# Mutating a minibinder against shikimate kinase

The target was shikimate kinase from Bacillaceae.

Target sequence: MATSIDETILLTGFMGSGKTMIGEALAKKLNKPFADIDKIIEEKEGMPIKDIFKKEGEAAFRAKEKAEITNYLTGANVENAVVSVGGGAFLQEDIRDLCMENATVVFLHISWQAWLDRMDMLVATRPVLHGKTISEIRSLYEERQAIYARHHLKITVDGLDPEEASGKIITAF

Starting binder: SNSDNLSDEEQQNFAEVLTLLMTRMPPSDAIEMLELVKDVFAKSVLRKLRDVLKAEADAGSEAAADVFEMYEQIMR

Predicted complex (target, then binder):
């Protein structure tokens, strides 16, 4: 299926792949609005996601998430945008179907080694990333890669900052 | 699968790594990781994760307190 840079572009990817920062840079380059679904929910509720969880629980948050994604992608007054969707939302098959039908889905792929390098910089402790601990974290990484098989474009972001990654996305259209 | 073979000390170290990662992520990523850990790993690992999050929250980490609250809702 042909992709169009003028239509809505939806970014998904594993935690730490840079969905929000790359999305902001891409939207700026394309002169499109940037929509972070998690942030839209926070703005509508007037509180951070953590407080939505505390006040109303996980099931209520997931219902808000599904409703916002549905309304944003299929609503009559929604302008073509760059949209980022949290990984938890993409676990839901009906949300994946909706995204694939109503946007160009771009999977921001980060390799295991590139991801590990980013996480090592964040964690600042070496001993906990050795041996079996690394294997268990890799199991988490691998478990999630299967859900990202649903995409139109796969963009590897290894070693790229948001400006470089957003430029690579544009080139792939 | 690999979590089934972890010693108690290895499970503790893994819980500490998960805590460090989740407290340095945006909330939506931390939620995603908690959901994955719930589905994939043994209850002994989940219990150690809870204890590490609680201990760091009690020690004054606001990030750990936030993740602990999300843990409590997700693991219910």
């Amino acid at each position: 299926m042909a992709t169009s840079i003028d239509e809505t572009i939806l970014l998904t990817g594993f935690m730490g792949s840079g969905k929000t920062m790359i999305g902001e840079a891409l939207a700026k380059k394309l002169n499109k609005p940037f929509a972070d679904i998690d942030k839209i929910i926070e703005e509508k509720e007037g509180m951070p996601i953590k407080d939505i969880f505390k006040k109303e629980g996980e099931a209520a948050f997931r219902a808000k998430e599904k409703a916002e994604i549905t309304n944003y992608l299929t609503g009559a007054n929604v302008e073509n945008a760059v949209v980022s969707v949290g990984g938890g939302a993409f676990l839901q098959e009906d949300i994946r179907d909706l995204c694939m039908e109503n946007a160009t889905v771009v999977f921001l792929h980060i390799s295991w080694q590139a991801w590990l390098d980013r996480m090592d910089m964040l964690v600042a402790t070496r001993p906990v990333l050795h041996g079996k601990t690394i294997s268990e974290i890799r199991s988490l990484y691998e478990e999630r890669q299967a859900i990202y098989a649903r995409h139109h474009l796969k963009i590897t972001v290894d070693g790229l900052d948001p400006e470089e990654a957003s430029g690579k996305i544009i080139t792939a259209f | 699968s690999n979590s089934d073979n972890l010693s108690d000390e290895e499970q503790q170290n893994f819980a500490e790594v998960l805590t460090l990662l989740m407290t340095r992520m945006p909330p939506s990523d931390a939620i995603e990781m908690l959901e994955l850990v719930k589905d994939v790993f043994a209850k002994s690992v989940l219990r150690k994760l809870r204890d590490v999050l609680k201990a760091e929250a009690d020690a004054g980490s606001e990030a750990a307190a936030d993740v602990f609250e999300m843990y409590e809702q997700i693991m219910r």

All structures and binding outcomes here were computed predictions, not laboratory measurements.

## 1. V17L+L18A+D29N

V17L+L18A+D29N was predicted to bind worse than the starting design, which remained the incumbent. In binder helix 1, V17 had rested against target V128, L129 and T133, while L18 grazed target L140. In helix 2, D29 had formed a salt bridge with target K19, which neutral asparagine cannot make. The mutant could not be placed reliably on the target, leaving the cause uncertain.

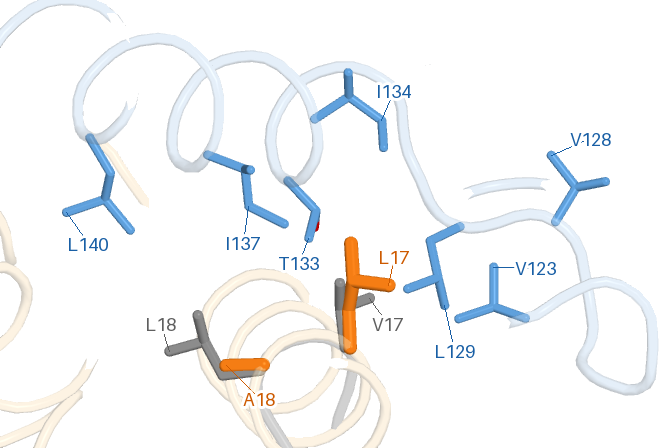
V17L and L18A near target V128, L129, T133 and L140, with old side chains gray, new ones orange and target residues blue. Only one of the repeated predictions is pictured each time, with dashes for its possible hydrogen bonds; the text goes by what most predictions agree on, which may be fewer bonds.

## 2. E35D

E35D left predicted binding essentially unchanged and was not kept. The shorter acid in helix 2 still paired with target R62 and still lay near the negative charge of target E58, so both attraction and repulsion persisted.

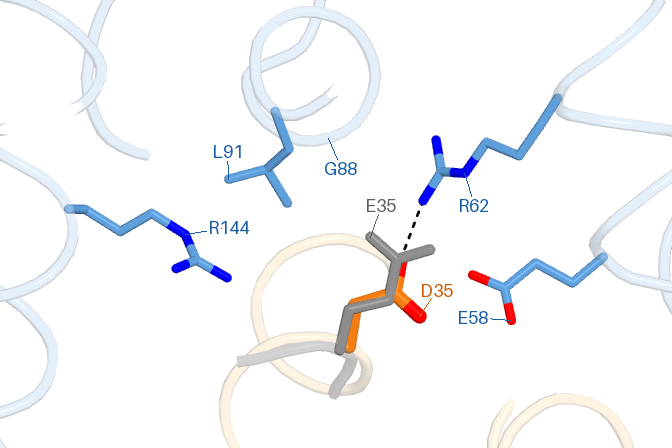
E35D beside target E58 and R62.

## 3. E35H+M70L

E35H+M70L ranked higher and became the incumbent. Histidine gave up the salt bridge to target R62 but lay against target E58 and hydrogen-bonded to it. In binder helix 4, L70 kept methionine's contact with target F53 and also reached target K50. Relief of charge repulsion plausibly helped, although neither mutation was tested alone.

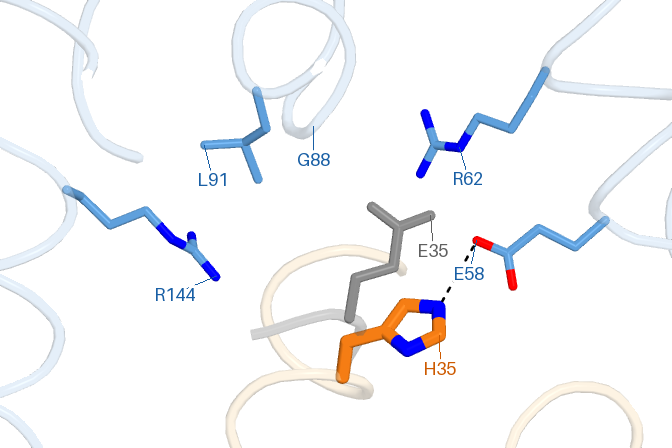
E35H beside target E58 and R62.

## 4. L70P

L70P was expected to reduce affinity and was discarded. Proline still touched target K50 and F53, but nearby binder Q73 lost contact with target K54. Proline lacks the backbone NH needed for helical hydrogen bonding, so it may have disturbed helix 4.

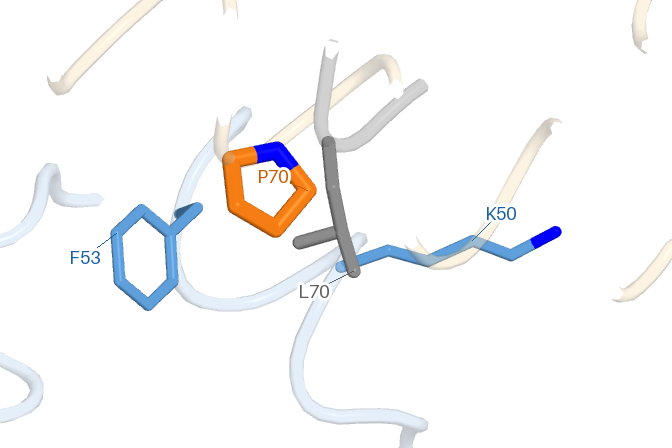
L70P next to target K50 and F53.

## 5. P27A+F41M+L70M

P27A+F41M+L70M was predicted to bind more tightly and took over as incumbent, carrying H35 forward. Binder loop residue F41 had only brushed target E136, whereas flexible methionine settled against both E136 and L140. Binder A27 preserved proline's contact with target I49, and the restored M70 touched target F53. Elsewhere, binder L21 regained target V123, and binder R24 recovered a hydrogen bond to the backbone of target L122, though some polar contacts were lost. Closer packing may explain the gain, but the credit could not be divided.

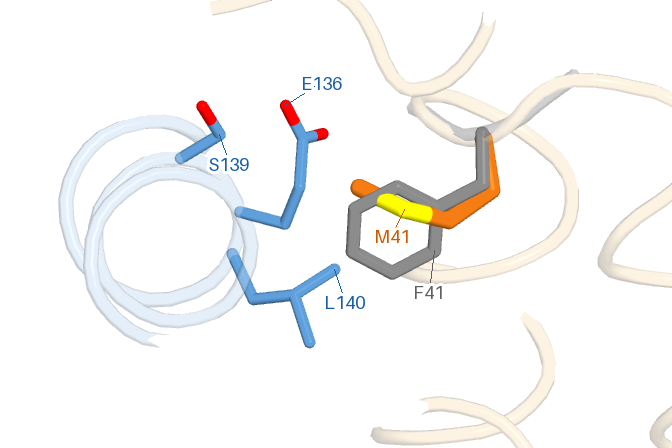
F41M near target E136, S139 and L140, with the old binder laid onto the new pose.

## 6. D39S

With D39S, the ranking hardly moved, and the incumbent stayed. The helix 2 aspartate had bridged to target R144 while sitting close to the like-charged target E143. Serine scarcely reached either, so losing an attraction and a repulsion may have cancelled out.

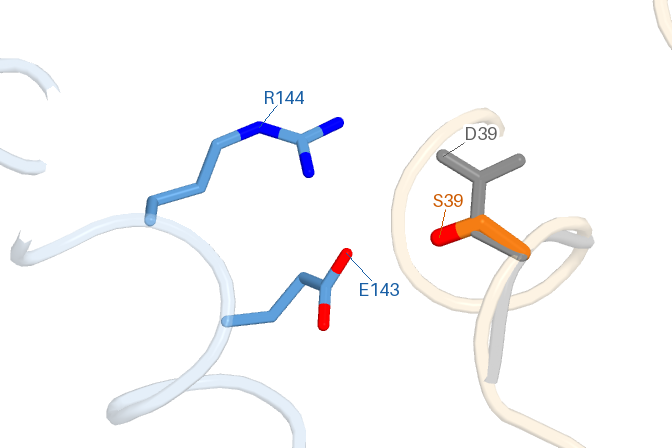
D39S beside target E143 and R144.

## 7. L6F+V17A+E32R

L6F+V17A+E32R was predicted to diminish binding sharply. Binder F6 and A17 kept their predecessors' partners. Binder E32 had nestled against target M15 and G87; arginine instead met target G88 and paired with target E65, but brought positive charge near target R62. Binder L21 and R24 also lost hold of target L122. Repulsion and lost packing may both have contributed.

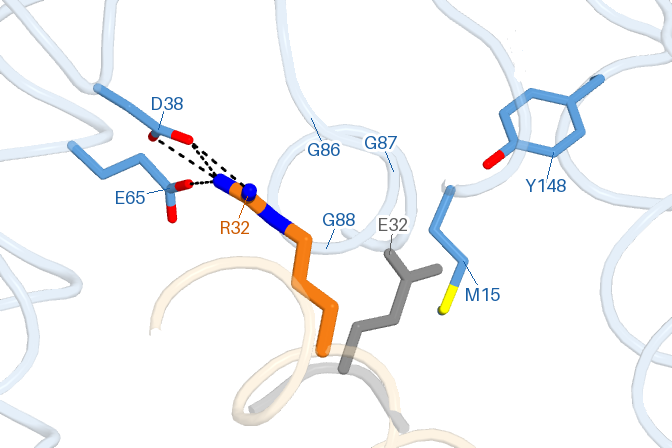
E32R among target M15, E65, G87 and G88.

## 8. F14R+M70T+Q73F

F14R+M70T+Q73F ranked far below the incumbent. In helix 1, binder F14 had covered target T133, E136 and I137. Arginine added hydrogen bonds and a salt bridge to target E136 but left the hydrophobic I137. In helix 4, the smaller T70 lost target F53, and F73 could not repeat glutamine's hydrogen bond to that residue's backbone. The new polar contacts apparently failed to compensate.

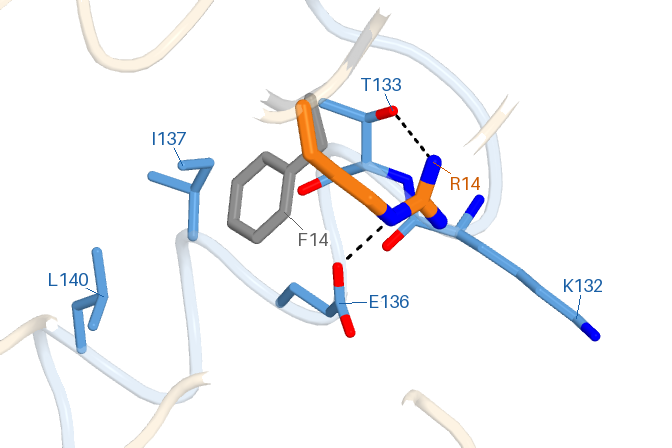
F14R near target K132, T133, E136 and I137.

## 9. S3K

S3K made no appreciable difference to predicted binding and was not retained. Neither residue held a lasting target contact from this position in the binder's N-terminal loop, so the added charge presumably had little to act on.

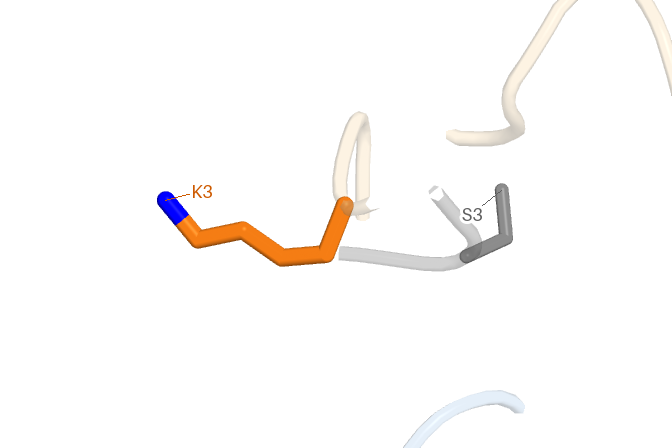
S3K, with the old binder laid onto the new pose and no target residue close enough to draw.

## 10. N5W+L6Y+R24M

N5W+L6Y+R24M was predicted to bind much more weakly. In the binder's loop, the W5 backbone hydrogen-bonded to target K132, and Y6 added a hydrogen bond to target E136. In helix 1, however, methionine could not replace the bonds from R24 to the backbone of target L122 and V123. Losing that anchor may have outweighed the loop's gains, though R24M was not isolated.

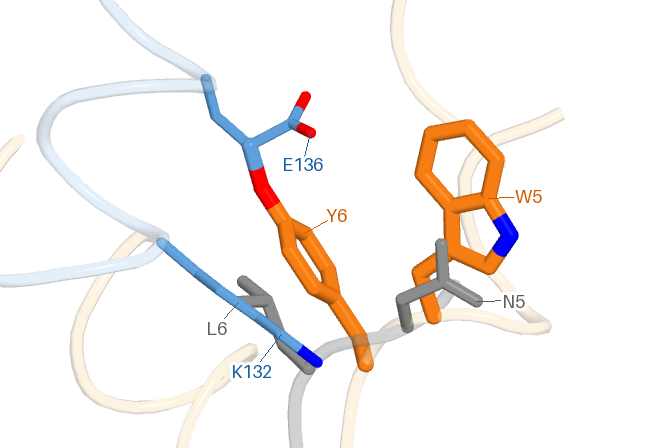
L6Y and N5W beside target K132 and E136.

## 11. M25L

M25L ranked about level with the incumbent and was set aside. This binder loop residue switched from target M15 to target L122, seemingly an even trade of hydrophobic partners.

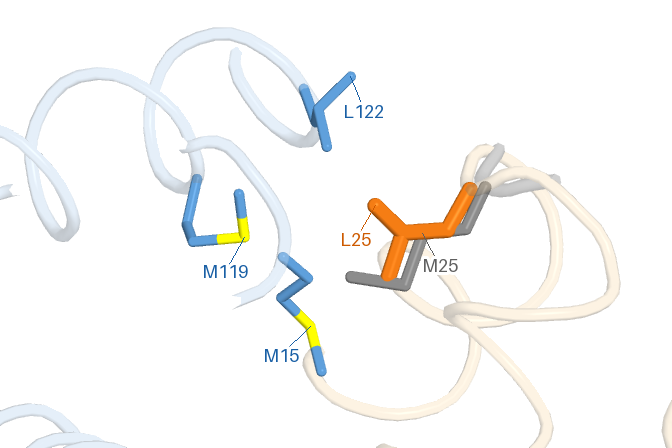
M25L among target M15, M119 and L122.

## 12. M33Y

M33Y was expected to reduce affinity greatly. The helix 2 methionine had touched target M15, and tyrosine reached target F14 and L140 as well. Meanwhile, binder L36 lost target F14, and binder R24 lost its hydrogen bond to target L122. The rigid, polar-tipped ring probably fitted this hydrophobic site poorly and shifted its neighbours.

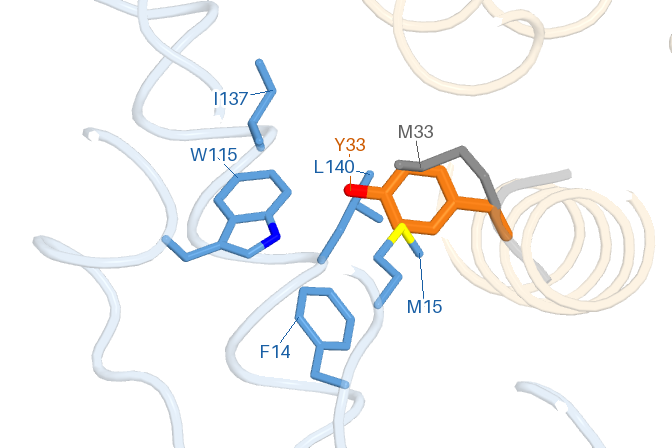
M33Y among target F14, M15 and L140.

## 13. L18S+D29R+E69D

L18S+D29R+E69D was predicted to bind far worse. In the incumbent, L18 skimmed target L140, D29 lay against target M15, and E69 formed a salt bridge with target K54. No dependable binding geometry emerged for the mutant, so its contacts could not explain the drop.

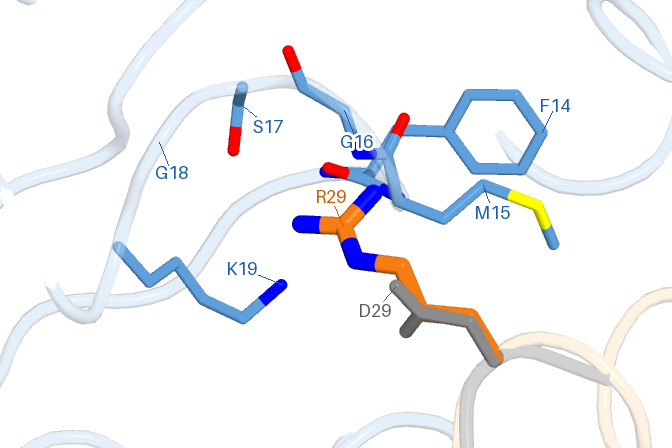
D29R near target M15 and K19, with the mutant laid onto the incumbent's pose.

## 14. M33F+H35E+Q73Y

M33F+H35E+Q73Y ranked much lower. Binder F33 traded target M15 for L140. Binder E35 recovered the salt bridge to target R62 along with the repulsion from target E58. Binder Y73 touched target F53 and G57 but lacked glutamine's hydrogen bond to the F53 backbone. Each change resembled one disfavoured earlier, and any could have contributed.

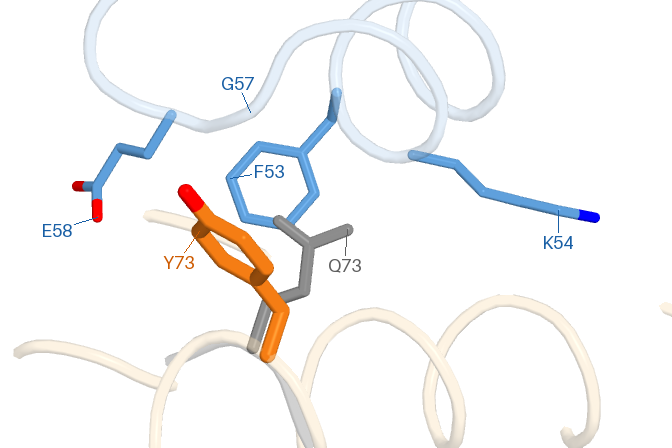
Q73Y beside target F53 and G57.

## 15. E32L+E69Y

E32L+E69Y was predicted to diminish binding. Binder L32 left target M15 but added contacts with target G88, L91 and R144, while binder Y69 touched target K54 without glutamate's salt bridge. The bridge from binder D39 to target R144 also disappeared. The extra packing apparently did not make up for removing the acids.

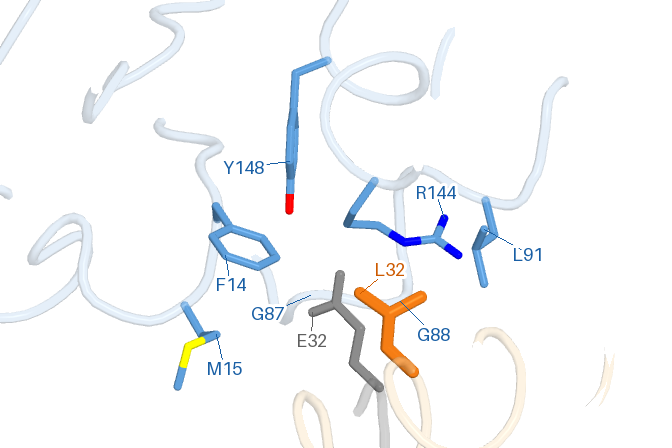
E32L among target G87, G88, L91 and R144.

## 16. F14L

F14L was predicted to boost binding and became the incumbent. The smaller helix 1 side chain kept contact with target E136 but released target T133 and I137. Binder N13 then hydrogen-bonded to target T133, and binder V17 packed against it. Removing the ring may have let the helix seat more comfortably.

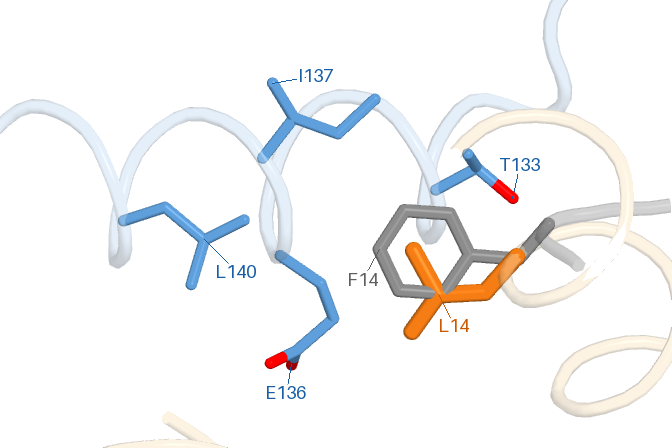
F14L near target T133, E136 and I137.

## What the predictions favour

The best design was mutant 16, which carried F14L+P27A+E35H+F41M relative to the start. It was predicted to bind far better than the starting binder, with a confidently modelled interface.

Final binder: SNSDNLSDEEQQNLAEVLTLLMTRMPASDAIEMLHLVKDVMAKSVLRKLRDVLKAEADAGSEAAADVFEMYEQIMR

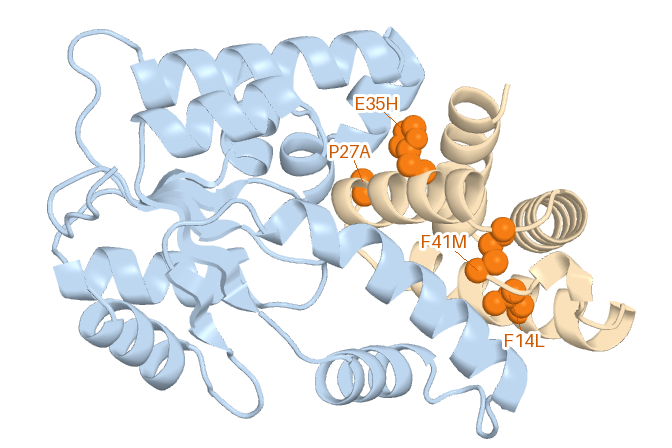
The final complex, with the target pale blue, the binder pale orange and side chains that differ from the start as orange spheres.

The predictions favour moderately sized hydrophobic side chains across the binder's face: V17, L20 and L21 on the target stretch from M119 to T133; M33 on target M15; L36, V37, V40 and M41 around target L140; and I31, M70 and I74 on target F53. At binder position 14, they prefer leucine to phenylalanine.

Combined mutations suggest, less directly, keeping binder H35 beside target E58, acids at binder positions 32 and 69, and binder R24 and Q73 as hydrogen-bond donors to the target backbone. Binder positions 3, 25 and 39 tolerated the substitutions tried.

The predictions disfavour proline at binder position 70, an aromatic ring at 33 and, more tentatively, positive charge at 32 near target R62.